User: The target is a DUF3349 domain-containing protein from Limnothrix.

Target sequence: MLLPPAIRDYVKAQFPIEQQETVLGILVNYPQDPAATAHTEQVLMAALTLAGGNLGQLKAYVEVAIEDEAELLGWAAAEGMHP

Starting binder: SLEEEMEKAFDEWLEEKGLGVSDSELEAFVRENLKKFGVSDEELEEKADKSLTEFIKKLQRLRLKAAQ

Computed backbone of the complex, before any changes:
């Protein structure tokens, strides 16, 4: 399963080089619906943004997304309103 | 239970620290308290991931409410 360039570029820019393969593995294993690829990209980018380059936080936000994508997306939107 | 002890500790910690805790402070809190409550090194990562997920939910919900 291929990750979009935007996600791969974000990972390269924000995570330490020694963690990048682990990060990509987490994202590749995210449950995906081929009919909703743009939605999945939005969710993964939200989780990455919330994590701010922190692997432990990324793991937690990905777990939240698996349980409730709408809630994760709401937090990401609120974060954009409050730094 | 472990879940109850962790939740009580988390509520007390947040009351002391406030909602502006850092990512690293939260991770340290989770790991330190799991060890305190007797979680083995072998189980630590799995239980820390689970606790962190639950506490991030609670923290983010509190932060969102406070911003309203």
């Amino acid at each position: 399963m291929l990750l979009p360039p935007a996600i791969r570029d974000y990972v390269k820019a924000q995570f330490p080089i020694e963690q990048q393969e682990t990060v990509l593995g987490i994202l590749v294993n995210y449950p995906q619906d081929p009919a909703a690829t743009a939605h999945t990209e939005q969710v993964l980018m939200a989780a990455l943004t919330l994590a701010g380059g922190n692997l432990g936080q990324l793991k937690a936000y990905v777990e939240v997304a698996i349980e409730d994508e709408a809630e994760l997306l709401g937090w990401a939107a609120a974060e954009g309103m409050h730094p | 239970s472990l879940e109850e002890e962790m939740e009580k500790a988390f509520d007390e910690w947040l009351e002391e620290k406030g909602l502006g805790v850092s990512d690293s402070e939260l991770e340290a809190f989770v790991r330190e308290n799991l060890k305190k409550f007797g979680v083995s090194d072998e189980e630590l990562e799995e239980k820390a991931d689970k606790s962190l997920t639950e506490f991030i939910k609670k923290l983010q919900r509190l932060r969102l409410k406070a911003a309203q």

Advisor: Every structure and outcome here is a computed prediction, not a measurement.

User: In the first trial, do L52F and L64F weaken the binder? Its L52 rests on target G56, and its L64 grazes target A78.

Advisor: Predicted binding is about equivalent, so the parent sequence stays. F52 still rests on G56, and F64 reaches target W75 and A78. Other contacts come and go, perhaps offsetting what the rings add.

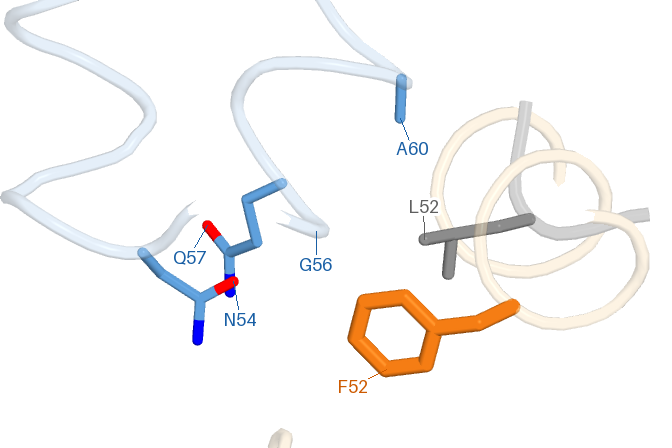
L52F beside target G56 and A60, with the old side chain gray, the new one orange and target residues blue. Dashes in these pictures mark polar contacts in a single prediction; the discussion ignores those that don't recur across predictions.

User: Binder E27 skims target N54, G56 and Q57, while I56 sits against target A60 and Y61. What happens with E27Y and I56V?

Advisor: Predicted binding falls sharply, with no reliable pose, and both are dropped. Tyrosine may crowd the site, or the shorter valine may leave a gap.

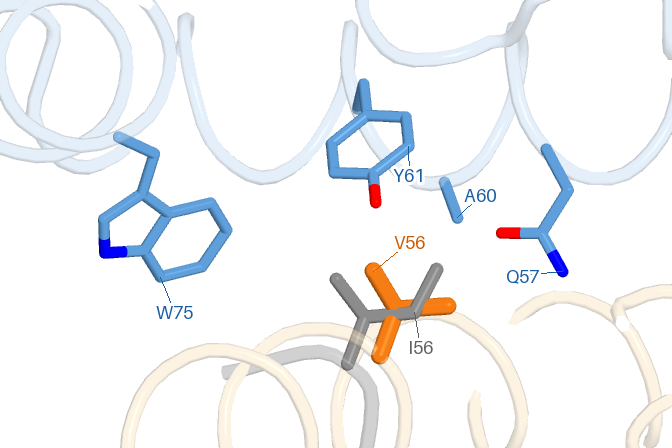
I56V with target Q57, A60 and Y61.

User: Could D23N and A67S cost the binder some grip? Its D23 leans on target Q57, and its A67 brushes target H82.

Advisor: No, the predicted grip tightens, and this becomes the parent sequence. N23 keeps the packing and adds a backbone hydrogen bond with Q57, while S67 makes no lasting contact. That points toward the neutral amide, though neither substitution is tried alone.

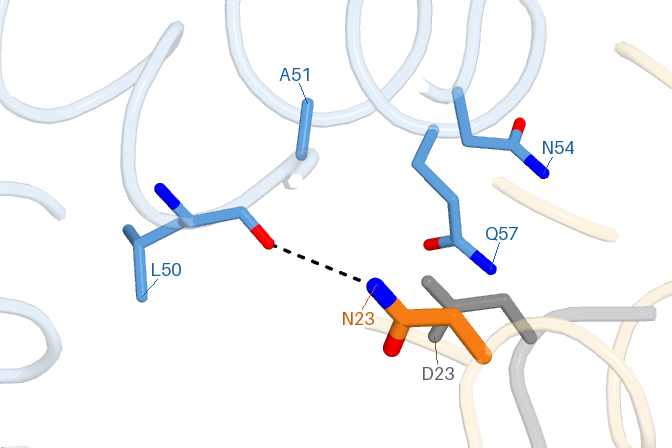
D23N with target L50, A51, N54 and Q57.

User: Binder D49 forms a salt bridge with target K59. Binder K57 forms one with target E67 and lies across V64 and W75. Are D49S and K57M expected to enhance or reduce affinity?

Advisor: They are expected to reduce it greatly, leaving no dependable pose, so neither is kept. Methionine could mimic lysine's greasy stem, but removing both charges probably costs both salt bridges.

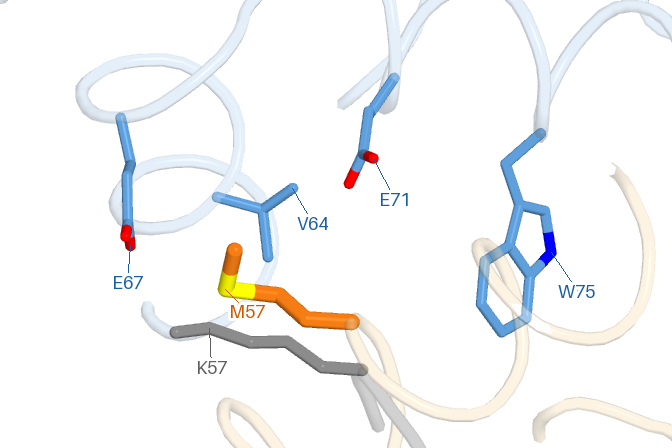
K57M with target V64, E67 and W75.

User: Would I56L and L64Q be a step backward? Binder I56 now contacts target Q57 and Y61, and L64 lightly meets target W75 and A78.

Advisor: Yes, predicted binding worsens, and the parent sequence stands. Q64 lies against W75, but L56 keeps only Y61. Binder N23 trades its backbone hydrogen bond with Q57 for a bond to Y61. Looser contact around Q57 may explain the decline.

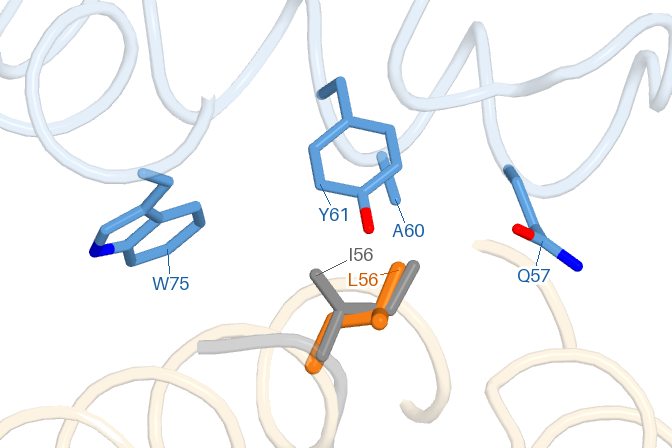
I56L with target Q57, A60 and Y61.

User: Is E27G with I56Y an upgrade? Binder E27 now hydrogen-bonds to target N54, and I56 lies against target Q57 and Y61.

Advisor: No, it is a large predicted downgrade without a credible pose, and is discarded. Glycine cannot make that side-chain bond and tends to destabilize helices, while tyrosine may be too bulky here.

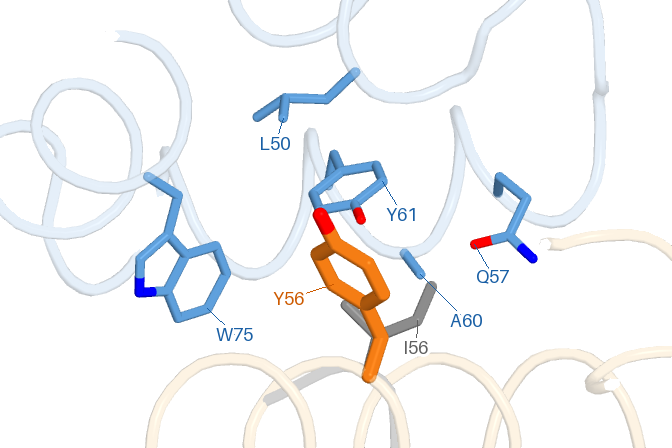
I56Y overlaid on the earlier pose, with target Q57, A60 and Y61.

User: Binder N23 has its backbone hydrogen bond with target Q57, and Q60 hydrogen-bonds to target Y61 while resting on W75. Do N23D and Q60W make a weaker binder?

Advisor: Yes, far weaker in the prediction, with no settled pose, so the parent sequence holds. The starting binder docks with D23, which suggests that the bulky tryptophan contributes.

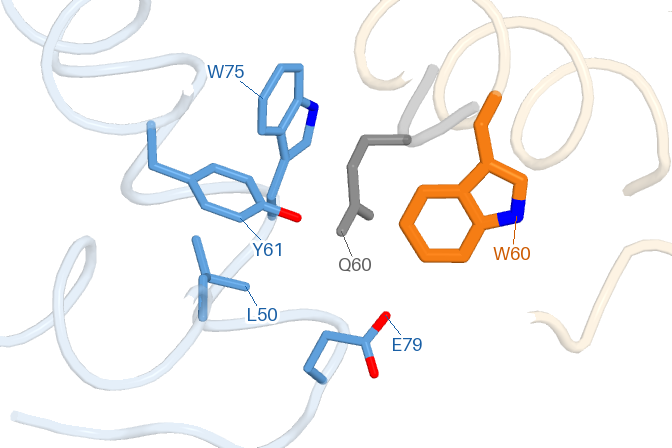
Q60W overlaid on the earlier pose, with target Y61, W75 and E79.

User: What happens to binding with E27S and L64I? Binder E27 bonds to target N54, and L64 only grazes target W75 and A78.

Advisor: Predicted binding drops steeply, the pose becomes uncertain, and neither is retained. Serine may be too short to reach N54, though isoleucine's branching could also disturb the helix.

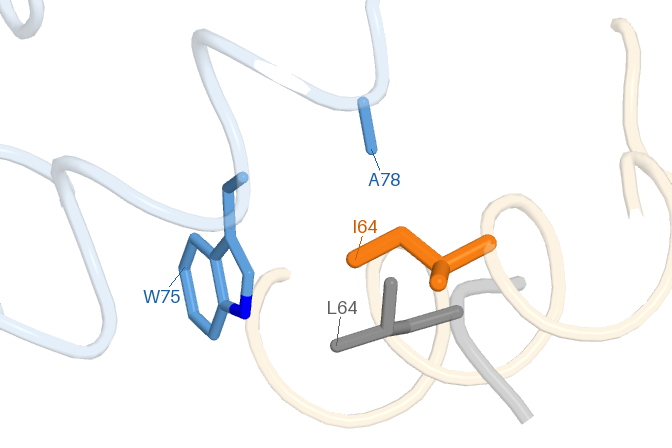
L64I with target W75 and A78.

User: Could I56L with Q60F loosen the grip? Binder I56 touches target Q57 and Y61, and Q60 touches target Y61 and W75.

Advisor: Yes, the predicted grip loosens drastically, with no trustworthy pose, and both are set aside. The earlier L56 variant still docks, so suspicion falls on phenylalanine, a rigid ring unable to replace glutamine's hydrogen bond.

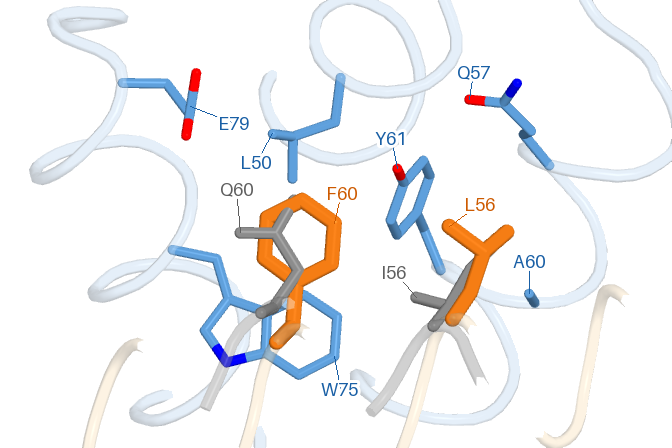
Q60F and I56L with target Q57, A60, Y61 and W75.

User: Binder S24 has no regular target partner, and I56 sits against target Q57 and Y61. Should S24N and I56T enhance or reduce affinity?

Advisor: They are expected to enhance it, giving a new parent sequence. N24 hydrogen-bonds to target N54. T56 stays against Y61 and hydrogen-bonds to Q57, although binder N23 loses its backbone bond there. Threonine branches like isoleucine but adds a hydroxyl, which seems to suit this partly polar spot. Either substitution could supply the gain.

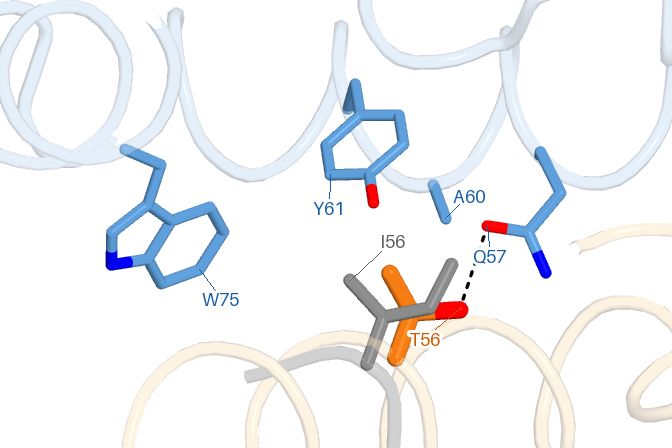
I56T with target Q57, A60 and Y61.

User: Would N23D and Q60E be a step backward? Binder N23 now hydrogen-bonds to the backbone of target L50 and A51, and Q60 still bonds to target Y61.

Advisor: Yes, a long step back in predicted binding, with no convincing pose, so both are rejected. Aspartate cannot donate hydrogen bonds to backbone carbonyls, and glutamate may be repelled by target E79.

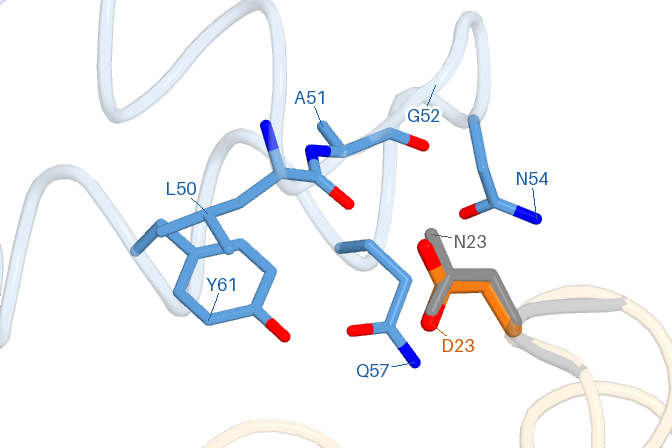
N23D overlaid on the earlier pose, with target L50, A51 and Q57.

User: Binder L26 skims target Q57, and K57 meets target V64, W75 and E67. Is L26F with K57L an upgrade?

Advisor: No, it is a severe predicted downgrade with no reliable docking, and the parent sequence remains. As with methionine, leucine cannot pair with E67, so the charge probably matters, though F26 may share the blame.

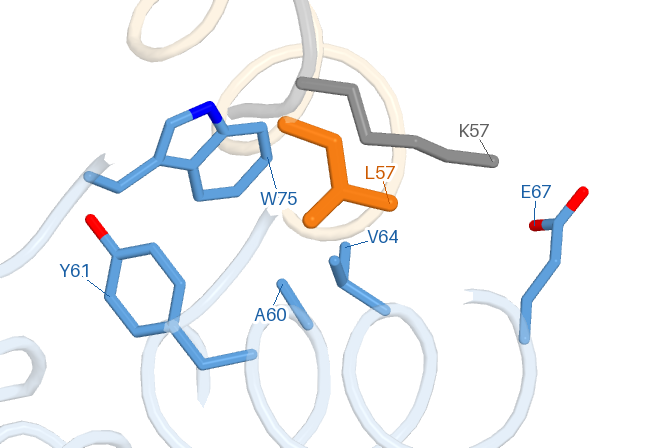
K57L with target V64, E67 and W75.

User: Binder N24 and E27 both hydrogen-bond to target N54. Do N24F and E27R weaken binding?

Advisor: Yes, predicted binding is much weaker and the placement is unclear, so neither stays. Phenylalanine cannot make that bond and arginine reverses the charge, so N54 may lose both partners.

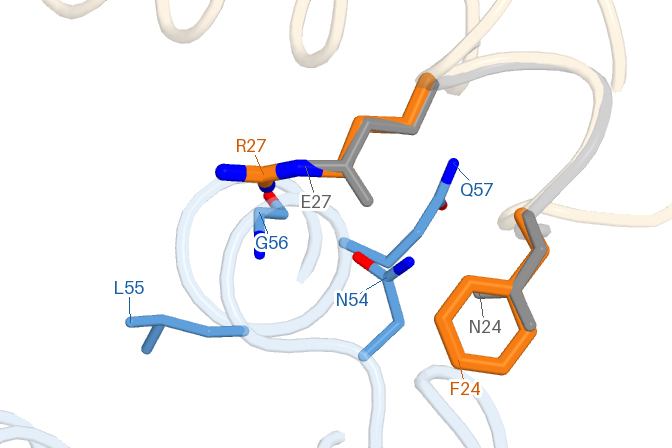
N24F and E27R overlaid on the earlier pose, with target N54, G56 and Q57.

User: What happens with E27D and Q60M? Binder E27 bonds to target N54, and Q60 bonds to target Y61 and rests on W75.

Advisor: Predicted binding increases, and both enter the parent sequence. D27 keeps the bond to N54 with a shorter acid. M60 gives up the hydrogen bond but nestles against target Y61, W75 and E79. A flexible, uncharged chain plausibly fits where rings and glutamate do not, although the credit cannot be divided.

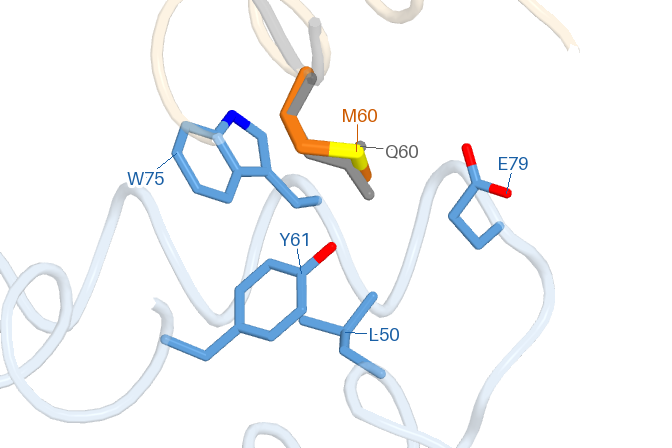
Q60M with target L50, Y61, W75 and E79.

User: Could L26R and T53A cost some grip? Binder L26 brushes target Q57, and T53 sits on target A60.

Advisor: No, the predicted grip stays about as before, and the parent sequence is unchanged. Binder R26 and N23 gain hydrogen bonds to target Y61, but M60 loses its packing there, and A53 only grazes target A60 and E63. The gains and losses may cancel.

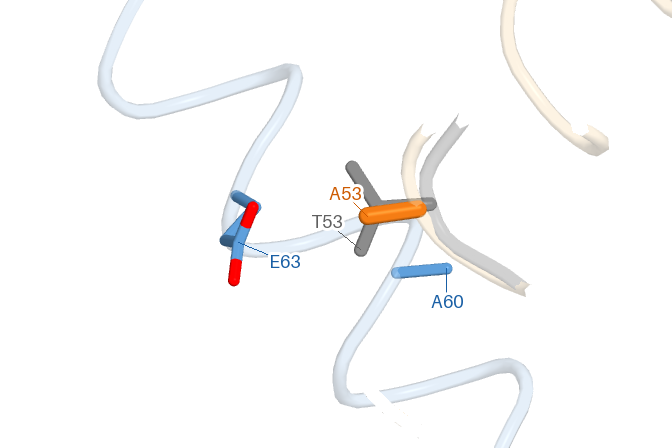
T53A with target A60 and E63.

User: Are E46A and T53V expected to enhance or reduce affinity? Binder E46 has no consistent target contact, and T53 rests on target A60.

Advisor: They are expected to reduce it heavily, with no dependable pose, and are dropped. The contacts do not explain this, since valine is about threonine's size and the A53 variant manages without the hydroxyl.

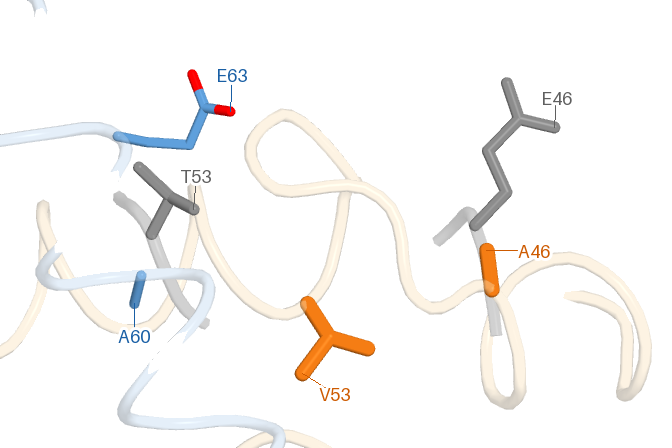
T53V and E46A overlaid on the earlier pose, with target A60 and E63.

User: Binder D27 hydrogen-bonds to target N54, and R61 forms a salt bridge with target E71. Would D27N and R61H be a step backward?

Advisor: Yes, predicted binding worsens greatly, no clear pose emerges, and neither is adopted. Histidine is shorter and mostly neutral, so it probably loses the salt bridge. Removing the charge of D27 may also hurt.

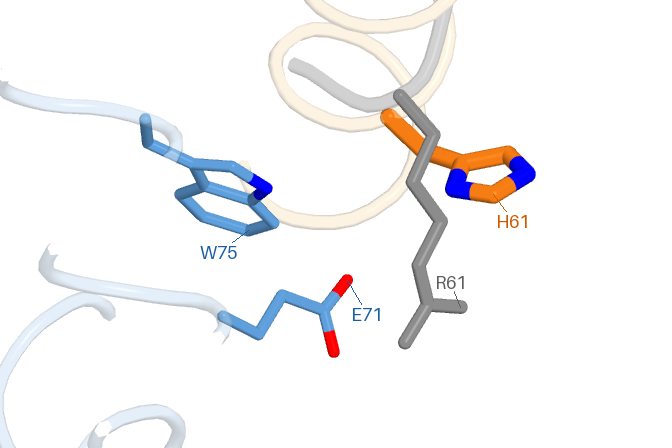
R61H with target E71 and W75.

User: Which design is best overall, and what does this target want?

Advisor: The best carries D23N, S24N, E27D, I56T, Q60M and A67S. It has a confidently modelled interface and is predicted to bind far better than the start.

Final binder: SLEEEMEKAFDEWLEEKGLGVSNNELDAFVRENLKKFGVSDEELEEKADKSLTEFTKKLMRLRLKASQ

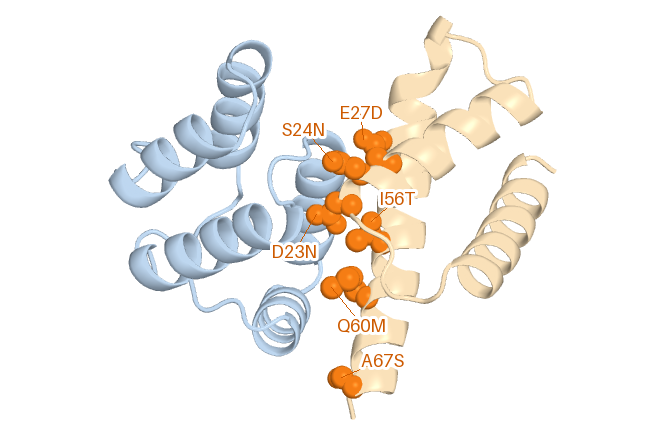
The final complex, with the target pale blue, the binder pale orange and side chains that differ from the start as orange spheres.

On the binder's second helix, the predictions favor short polar side chains. N23 hydrogen-bonds to target Q57 and the backbone of L50 and A51, while N24 and an acid at 27 engage target N54.

On the third helix, they favor a small hydroxyl-bearing residue at 56, bonding to target Q57 beside A60 and Y61, and flexible methionine at 60 against target Y61 and W75. Binder L52 and T53 cover target G56 and A60, with some latitude for substitution. Around them, binder D49, K57, R61 and R63 form salt bridges with target K59, E67, E71 and E79, respectively.

The predictions argue against rings at binder positions 56 and 60, an acid at 23 or 60, losing the acid at 27, and removing the positive charges at 57 and 61. Because every trial pairs two substitutions, these single-position preferences remain inferences.